# Designing a nanobody against a PIN domain protein

The target is a PIN domain-containing protein from Bacteroidota.

Target sequence: MSKAFIDTDVILDFMIARGPFAMDAARIFTLSEKKQISICTTGLVFSNAYYVLRKLGTHQKVMEKLSQLARLIDIIALSKASVLQALDSKFGDFEDALQHYAALSENVKTIVTRNVKDFRNSELAVLTPDQYLSSLK

Starting nanobody, numbered sequentially along the chain: DVQLQASGGGSVQAGGSLRLSCVASQNIDSFFWIGWYRQVPGSQRERVALILIDEFELAGSVEGRFTISRDNAKNSIYLQMNNLKPEDSAVYYCRAYKRSDYWGQGTQVTVSS

Co-folded model of the target and the binder:
């Protein structure tokens, strides 16, 4: 079973159905629900999503939505080792570094992102949602 | 299992109005999100309007002209389309996500100039 790390921006595109990747993000989540692939992310996405969704609803309703998200995607740990590796990395964005090293610690070989340039220093396969879906053929 | 039944399409002249309805087999609050998409032949389906928690999201091209609403007692959502333009001609789909993606059958909207 293929396993992919879905970065924060793709998760947000899925949650609010925005941008050019929202349709493909929904297809990826559906394939994971059908057990054809496995997808994961870190808890960082939940903090970001909370602030985005609080503009749209109350604390309680946002927490309910985040609970729904948590049932759709695996959440992998962000260890001290991954944090230290991110601090020593050449990534320009610290959050991207954290996501990269969390994915590596779980032997995930693919990162799905809308911004391939943000991961140009990654040793992993870095694909847009549509590129990832095409690679499953 | 989710079923979505869209209706209310038709033909109108530019400047006219139509109201689309979608009846779901489950409570509207049970969906991760639910809304309206449209497709012109040869193009990808595009989002028109979405219900996100307590707020509604509208595509920029229809803002000020379209209104999305809900009636939880009837498990229904609506799209009120005013000041219709020929470029609004498309098949309109009700779409919901719960644990999978669900699409209703489309309803044709045709706006003549």
């Amino acid at each position: 079973m293929s396993k992919a790390f879905i970065d924060t921006d793709v998760i947000l595109d899925f949650m609010i159905a925005r941008g050019p990747f929202a349709m493909d993000a929904a297809r990826i989540f559906t394939l994971s629900e059908k057990k054809q692939i496995s997808i994961c992310t870190t808890g960082l996405v939940f903090s970001n999503a909370y602030y985005v969704l609080r503009k749209l609803g109350t604390h309680q309703k946002v927490m309910e939505k985040l609970s729904q998200l948590a049932r759709l995607i695996d959440i992998i740990a962000l260890s001290k080792a991954s944090v230290l590796q991110a601090l020593d990395s050449k990534f320009g964005d610290f959050e991207d570094a954290l996501q990269h090293y969390a994915a590596l610690s779980e032997n995930v070989k693919t990162i799905v992102t809308r911004n391939v340039k943000d991961f140009r220093n990654s040793e992993l396969a870095v694909l847009t949602p549509d590129q990832y879906l095409s690679s499953l053929k | 299992d989710v079923q979505l039944q869209a209706s209310g399409g038709g033909s109108v002249q530019a400047g006219g109005s139509l109201r689309l309805s979608c009846v779901a087999s489950q409570n509207i609050d049970s969906f991760f999100w639910i809304g309206w998409y449209r497709q012109v032949p040869g193009s990808q389906r595009e989002r028109v309007a979405l219900i996100l928690i307590d707020e509604f999201e509208l595509a920029g091209s229809v803002e000020g002209r379209f209104t999305i609403s809900r009636d939880n007692a009837k498990n229904s959502i609506y799209l009120q389309m005013n000041n219709l333009k020929p470029e609004d001609s498309a098949v309109y789909y009700c779409r919901a996500y719960k644990r999978s993606d669900y699409w209703g059958q489309g309803t044709q909207v045709t706006v003549s100039s």

Every structure and outcome here is a computed prediction, with nothing measured in a lab.

## Step 1: Positions 50 and 54

Is asparagine in place of both Leu50 and Asp54, in the binder's CDR2 loop, deleterious to predicted binding?

Prediction: Yes, deleterious, so the starting design remains the baseline.

Asp54 forms a salt bridge with target Lys61, rests against Gly57 and shares a backbone hydrogen bond with Leu56. Asn54 holds no lasting contact, while position 50 only grazes the target either way. Losing the charge pair is a plausible cause, but the two changes are not tested separately.

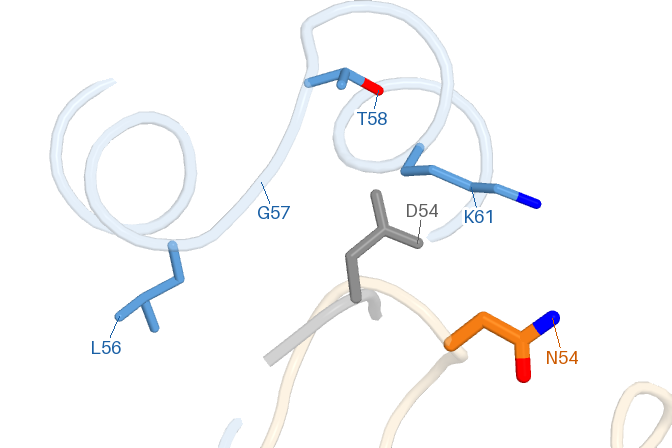
Asparagine (orange) in place of Asp54 (gray), with target Leu56, Gly57 and Lys61 (blue). Throughout, dashed lines are the polar contacts of just the one model drawn; the text counts only contacts that most of the models share.

## Step 2: Position 100

Is threonine in place of Ser100, in CDR3, expected to strengthen or weaken binding?

Prediction: Strengthen it, and Thr100 joins the baseline.

Serine only brushes target Thr30, Glu33 and Lys34, whereas threonine packs against all three. Its extra methyl group probably fills space there. The gain comes even though binder Asp54 loses its contacts with target Leu56 and Gly57.

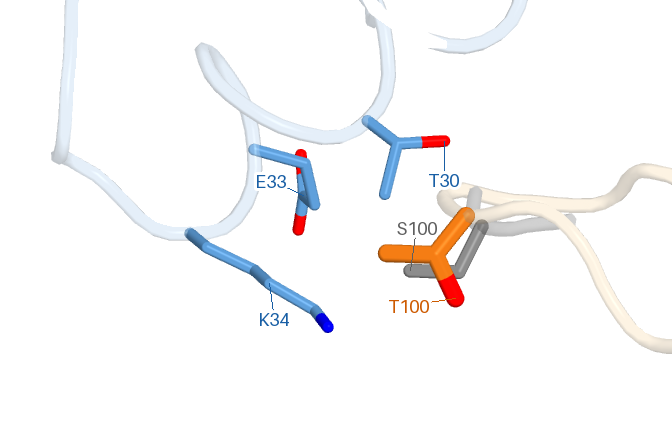
Threonine in place of Ser100, with target Thr30, Glu33 and Lys34.

## Step 3: Position 52

Is modelled binding worse or better with methionine in place of Leu52, in CDR2?

Prediction: Worse, so the baseline keeps leucine.

Both side chains lie against target Ile16, so the longer methionine finds no new partner. Elsewhere, binder Asp101 loses a backbone hydrogen bond to target Thr30. The contacts at position 52 itself do not explain the decline.

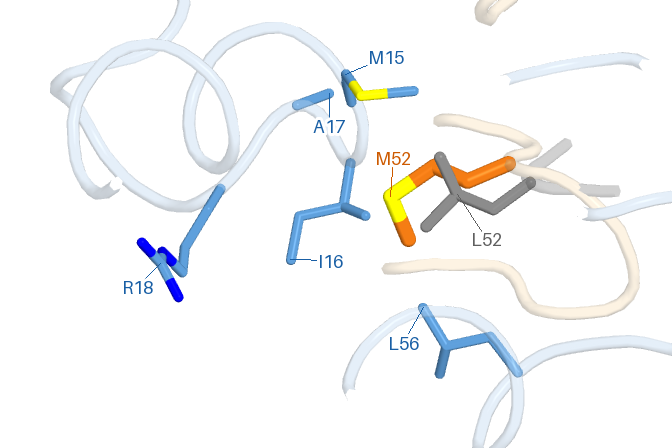
Methionine in place of Leu52, with target Ile16, Ala17 and Leu56.

## Step 4: Position 53

With glutamate in place of Ile53, in CDR2, does predicted binding match, exceed or fall short of the baseline?

Prediction: It falls far short, and isoleucine stays.

Ile53 nestles among target Leu53, Lys61, Val62 and Lys65. The glutamate variant cannot be placed reliably, so its contacts are unknown. The lysines might seem to invite an acid, but this site probably suits a nonpolar group lying along their carbon chains.

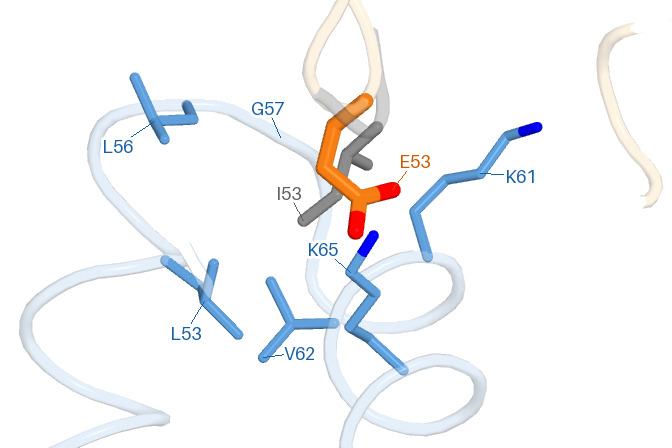
Glutamate in place of Ile53, with target Leu53, Lys61, Val62 and Lys65.

## Step 5: Position 50

Is valine in place of Leu50 worth trying in the binder?

Prediction: Probably not, as binding is expected to fall. The baseline stands.

Leucine skims target Ile16 and Ala17. The shorter valine settles against Ala17, and binder Tyr97 gains contact with target Ala26. These added contacts leave the loss unexplained.

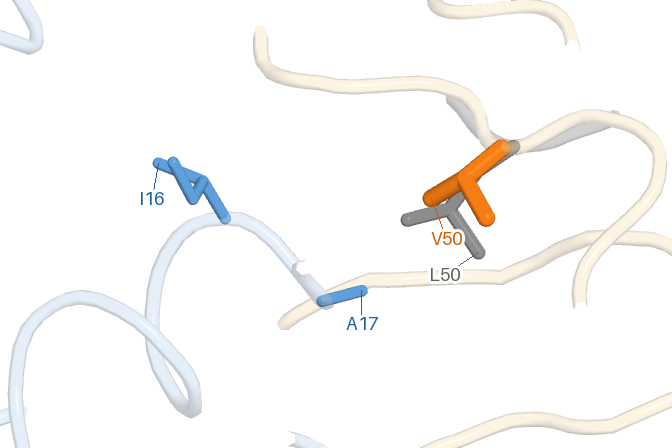
Valine in place of Leu50, with target Ile16 and Ala17.

## Step 6: Position 97

If we put phenylalanine in place of Tyr97, in CDR3, do we lose predicted affinity?

Prediction: No, we gain it, and Phe97 is carried forward.

Tyrosine packs against target Phe14 and hydrogen-bonds to the Thr30 backbone. Without the hydroxyl, the ring gives up that bond but contacts target Ala26 and Phe29 as well as Phe14. Binder Trp33 also reaches Ala26. This hydrophobic patch seems to reward packing more than the polar bond.

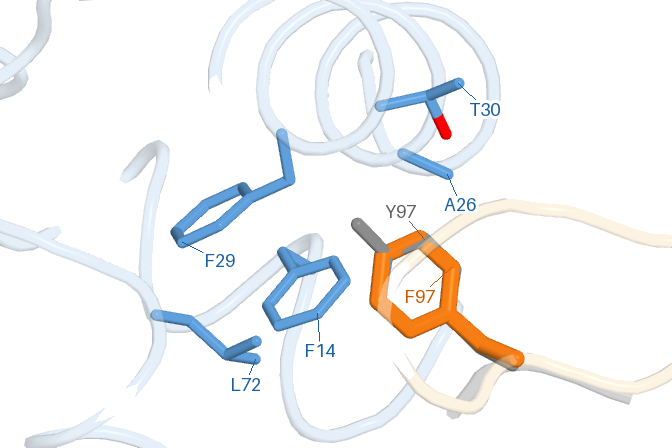
Phenylalanine in place of Tyr97, with target Phe14, Ala26, Phe29 and Thr30.

## Step 7: Position 97

Is arginine in place of Phe97 deleterious to the binder's computed affinity?

Prediction: Yes, deleterious. Phenylalanine remains.

Arginine keeps contact with target Phe14 and Ala26 and hydrogen-bonds to the Phe14 and Ala22 backbones, but loses Phe29. In CDR1, binder Asp29 and Ser30 gain hydrogen bonds while Phe32 and Trp33 lose theirs. The new bonds may not repay the cost of placing a charge in a nonpolar patch.

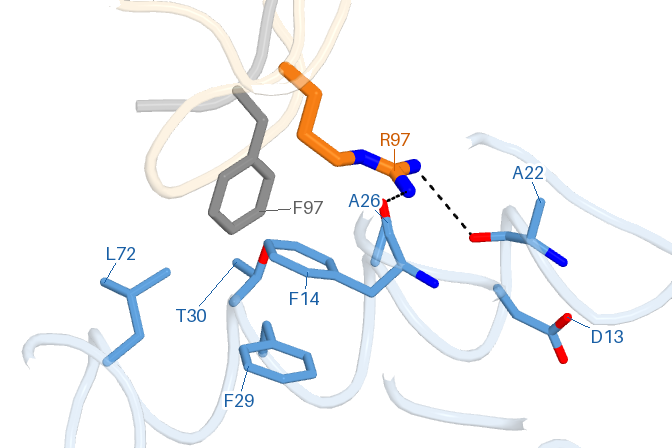
Arginine in place of Phe97, with target Phe14, Ala22, Ala26 and Phe29.

## Step 8: Positions 32 and 53

Are tyrosine in place of Phe32, in CDR1, and leucine in place of Ile53 expected to strengthen or weaken binding?

Prediction: Weaken it greatly, so neither is kept.

Phe32 sits among target Phe14, Met15, Lys65, Gln68, Leu69 and Leu72. Tyrosine retains most of these contacts but trades packing against Leu69 for a hydrogen bond to its backbone. Binder Leu53 shifts from target Lys61 and Val62 toward Leu56, Gly57 and Lys65. A hydroxyl in a largely hydrophobic pocket may be costly, though either change could be responsible.

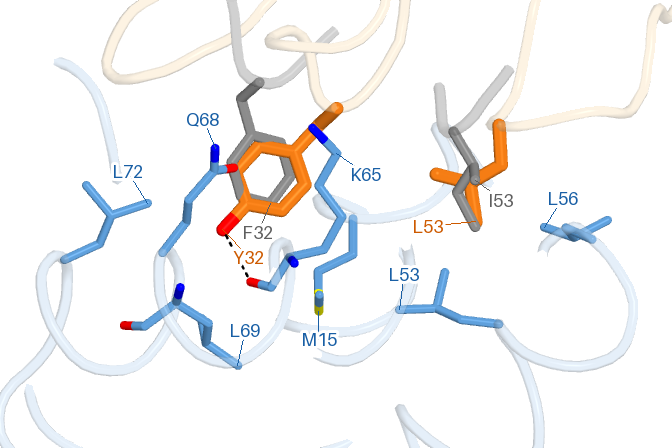
Tyrosine in place of Phe32 and leucine in place of Ile53, with target Met15, Leu56, Lys65 and Leu69.

## Step 9: Positions 31 and 99

Is modelled binding worse or better with leucine in place of Phe31, in CDR1, and tyrosine in place of Arg99, in CDR3?

Prediction: Worse, leaving the baseline as it is.

Arg99 forms a salt bridge with target Glu33. Tyrosine touches Glu33, Gln68, Arg71 and Leu72 and hydrogen-bonds to Arg71, but cannot pair charges. Binder Leu31 gains a backbone hydrogen bond to target Lys65 as binder Phe32 loses its own. The missing salt bridge may matter, but its effect is not isolated.

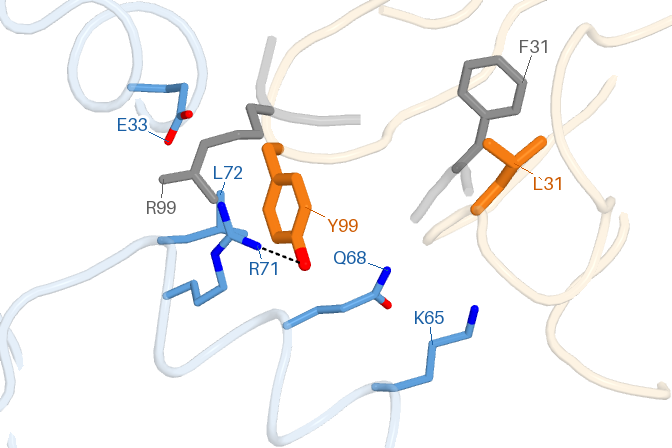
Tyrosine in place of Arg99 and leucine in place of Phe31, with target Glu33, Lys65 and Arg71.

## Step 10: Positions 52 and 55

With valine in place of Leu52 and arginine in place of Glu55, both in CDR2, does predicted binding match, exceed or fall short of the baseline?

Prediction: It exceeds the baseline, and both changes are adopted.

Valine keeps contact with target Ile16 and adds Leu56, while dropping a backbone hydrogen bond to Lys65. Glu55 has no stable partner, whereas arginine hydrogen-bonds to the target's Ile16 backbone and lies along Leu56. Together these contacts may outweigh those that binder Phe32 loses with target Lys65 and Leu69. Neither change can take sole credit.

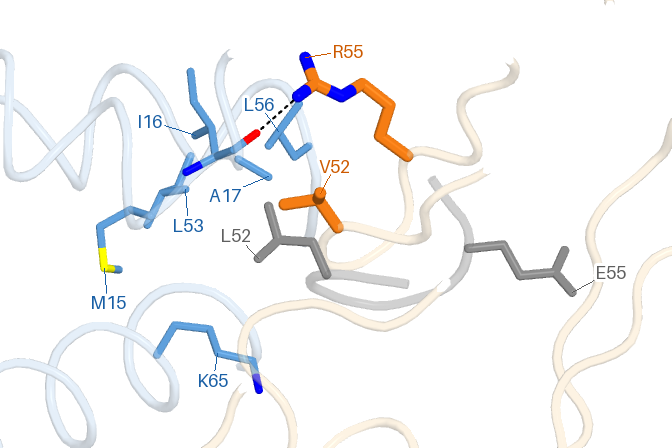
Valine in place of Leu52 and arginine in place of Glu55, with target Ile16, Leu56 and Lys65.

## Step 11: Position 97

Would leucine in place of Phe97 be worthwhile for the binder?

Prediction: Probably not; weaker binding is expected, and Phe97 stays.

Leucine touches target Phe14 but misses Ala26 and Phe29, and binder Trp33 also loses Ala26. Being hydrophobic appears insufficient here, since the broad ring covers surface that leucine does not.

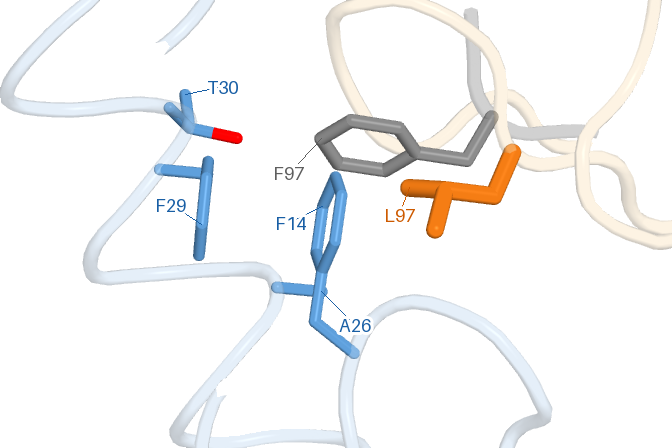
Leucine in place of Phe97, with target Phe14, Ala26 and Phe29.

## Step 12: Positions 53 and 55

If we give the binder leucine in place of Ile53 and serine in place of Arg55, do we lose predicted affinity?

Prediction: Yes, affinity falls, and both are set aside.

Leucine keeps isoleucine's partners and adds target Gly57. Serine still touches target Leu56 but lacks the hydrogen bond to the Ile16 backbone, probably because it is too short. Binder framework Arg47 also comes near the like-charged target Arg18. The loss cannot be assigned to either change alone.

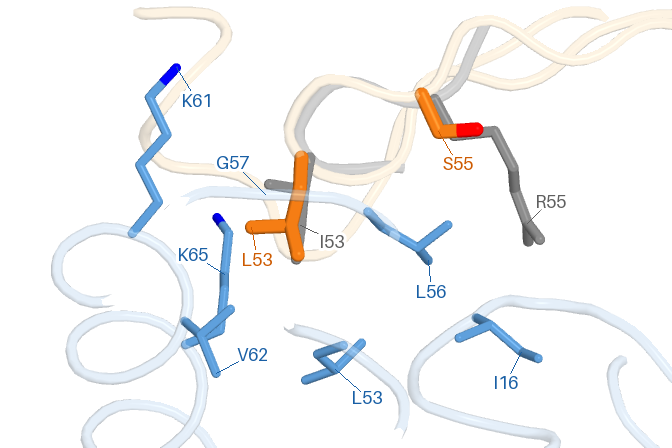
Leucine in place of Ile53 and serine in place of Arg55, with target Ile16, Leu56 and Gly57.

## Step 13: Position 31

Is methionine in place of Phe31 deleterious to the binder's computed affinity?

Prediction: No, it is roughly neutral. The baseline keeps Phe31.

Both residues make a backbone hydrogen bond to target Lys65. A contact made through the main chain plausibly depends little on the side chain.

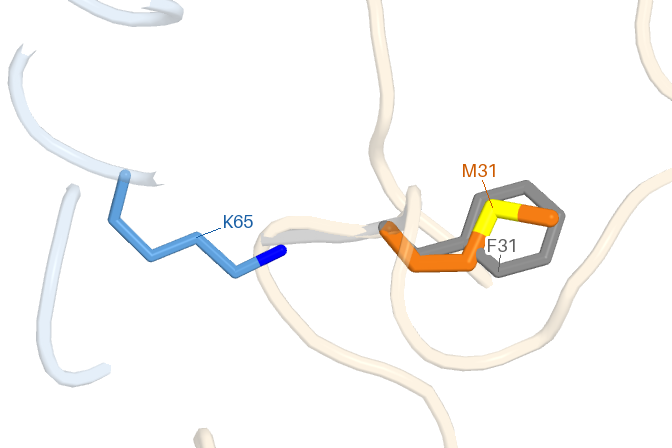
Methionine in place of Phe31, with target Lys65.

## Step 14: Positions 55 and 97

In the binder, are methionine in place of Arg55 and isoleucine in place of Phe97 expected to strengthen or weaken binding?

Prediction: Weaken it, so the baseline holds.

Methionine stays against target Leu56 but cannot donate arginine's hydrogen bond to Ile16. Isoleucine, like leucine before it, keeps target Phe14 and loses Ala26 and Phe29. Either loss, or both, could account for the result.

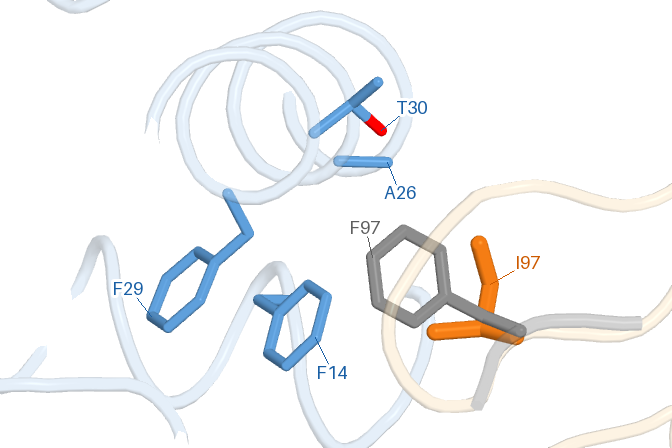
Isoleucine in place of Phe97, with target Phe14, Ala26 and Phe29.

## Step 15: Position 32

Is modelled binding worse or better with aspartate in place of Phe32 in the binder?

Prediction: Much worse, and phenylalanine is retained.

The ring packs against target Phe14, Met15, Gln68 and Leu72, while aspartate makes only glancing contact with Phe14, Lys65 and Gln68. Binder Phe97 also loses target Phe29. A short, charged side chain probably leaves the hydrophobic pocket unfilled and unsettles nearby packing.

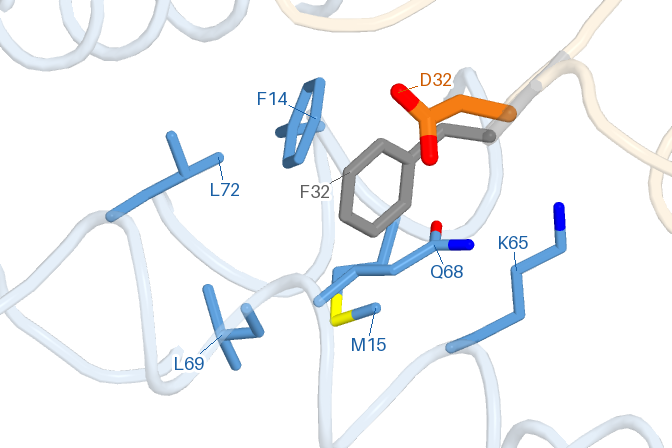
Aspartate in place of Phe32, with target Phe14, Met15, Gln68 and Leu72.

## The resulting design

The best design is the baseline from step 10, carrying Val52, Arg55, Phe97 and Thr100. It is predicted to bind far better than the start, with a confidently modelled interface.

Final sequence: DVQLQASGGGSVQAGGSLRLSCVASQNIDSFFWIGWYRQVPGSQRERVALIVIDRFELAGSVEGRFTISRDNAKNSIYLQMNNLKPEDSAVYYCRAFKRTDYWGQGTQVTVSS

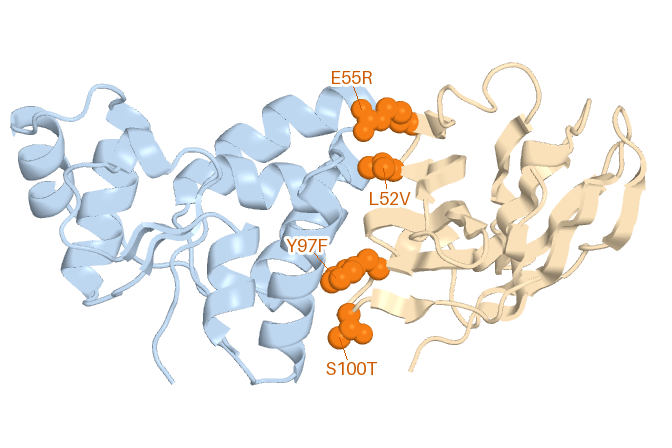
The final complex, with the target pale blue, the binder pale orange and the changed side chains as orange spheres.

## What this target wants

The predictions favor phenylalanine at binder positions 32 and 97, covering the hydrophobic surfaces around target Phe14. They disfavor aspartate at 32, and tyrosine, arginine or leucine at 97.

In CDR2, they favor nonpolar isoleucine at 53 and strongly disfavor glutamate there. Compact Val52 paired with the long hydrogen-bond donor Arg55 suits target Ile16 and Leu56, while methionine at 52 and valine at 50 are best avoided.

Threonine is preferred to serine at binder position 100, and position 31 tolerates methionine. The salt bridges from binder Asp54 to target Lys61 and from binder Arg99 to target Glu33 look worth keeping, although neither residue is changed alone. Above all, the predictions favor filling the nonpolar patches with well-fitted hydrophobic side chains over adding polar groups there.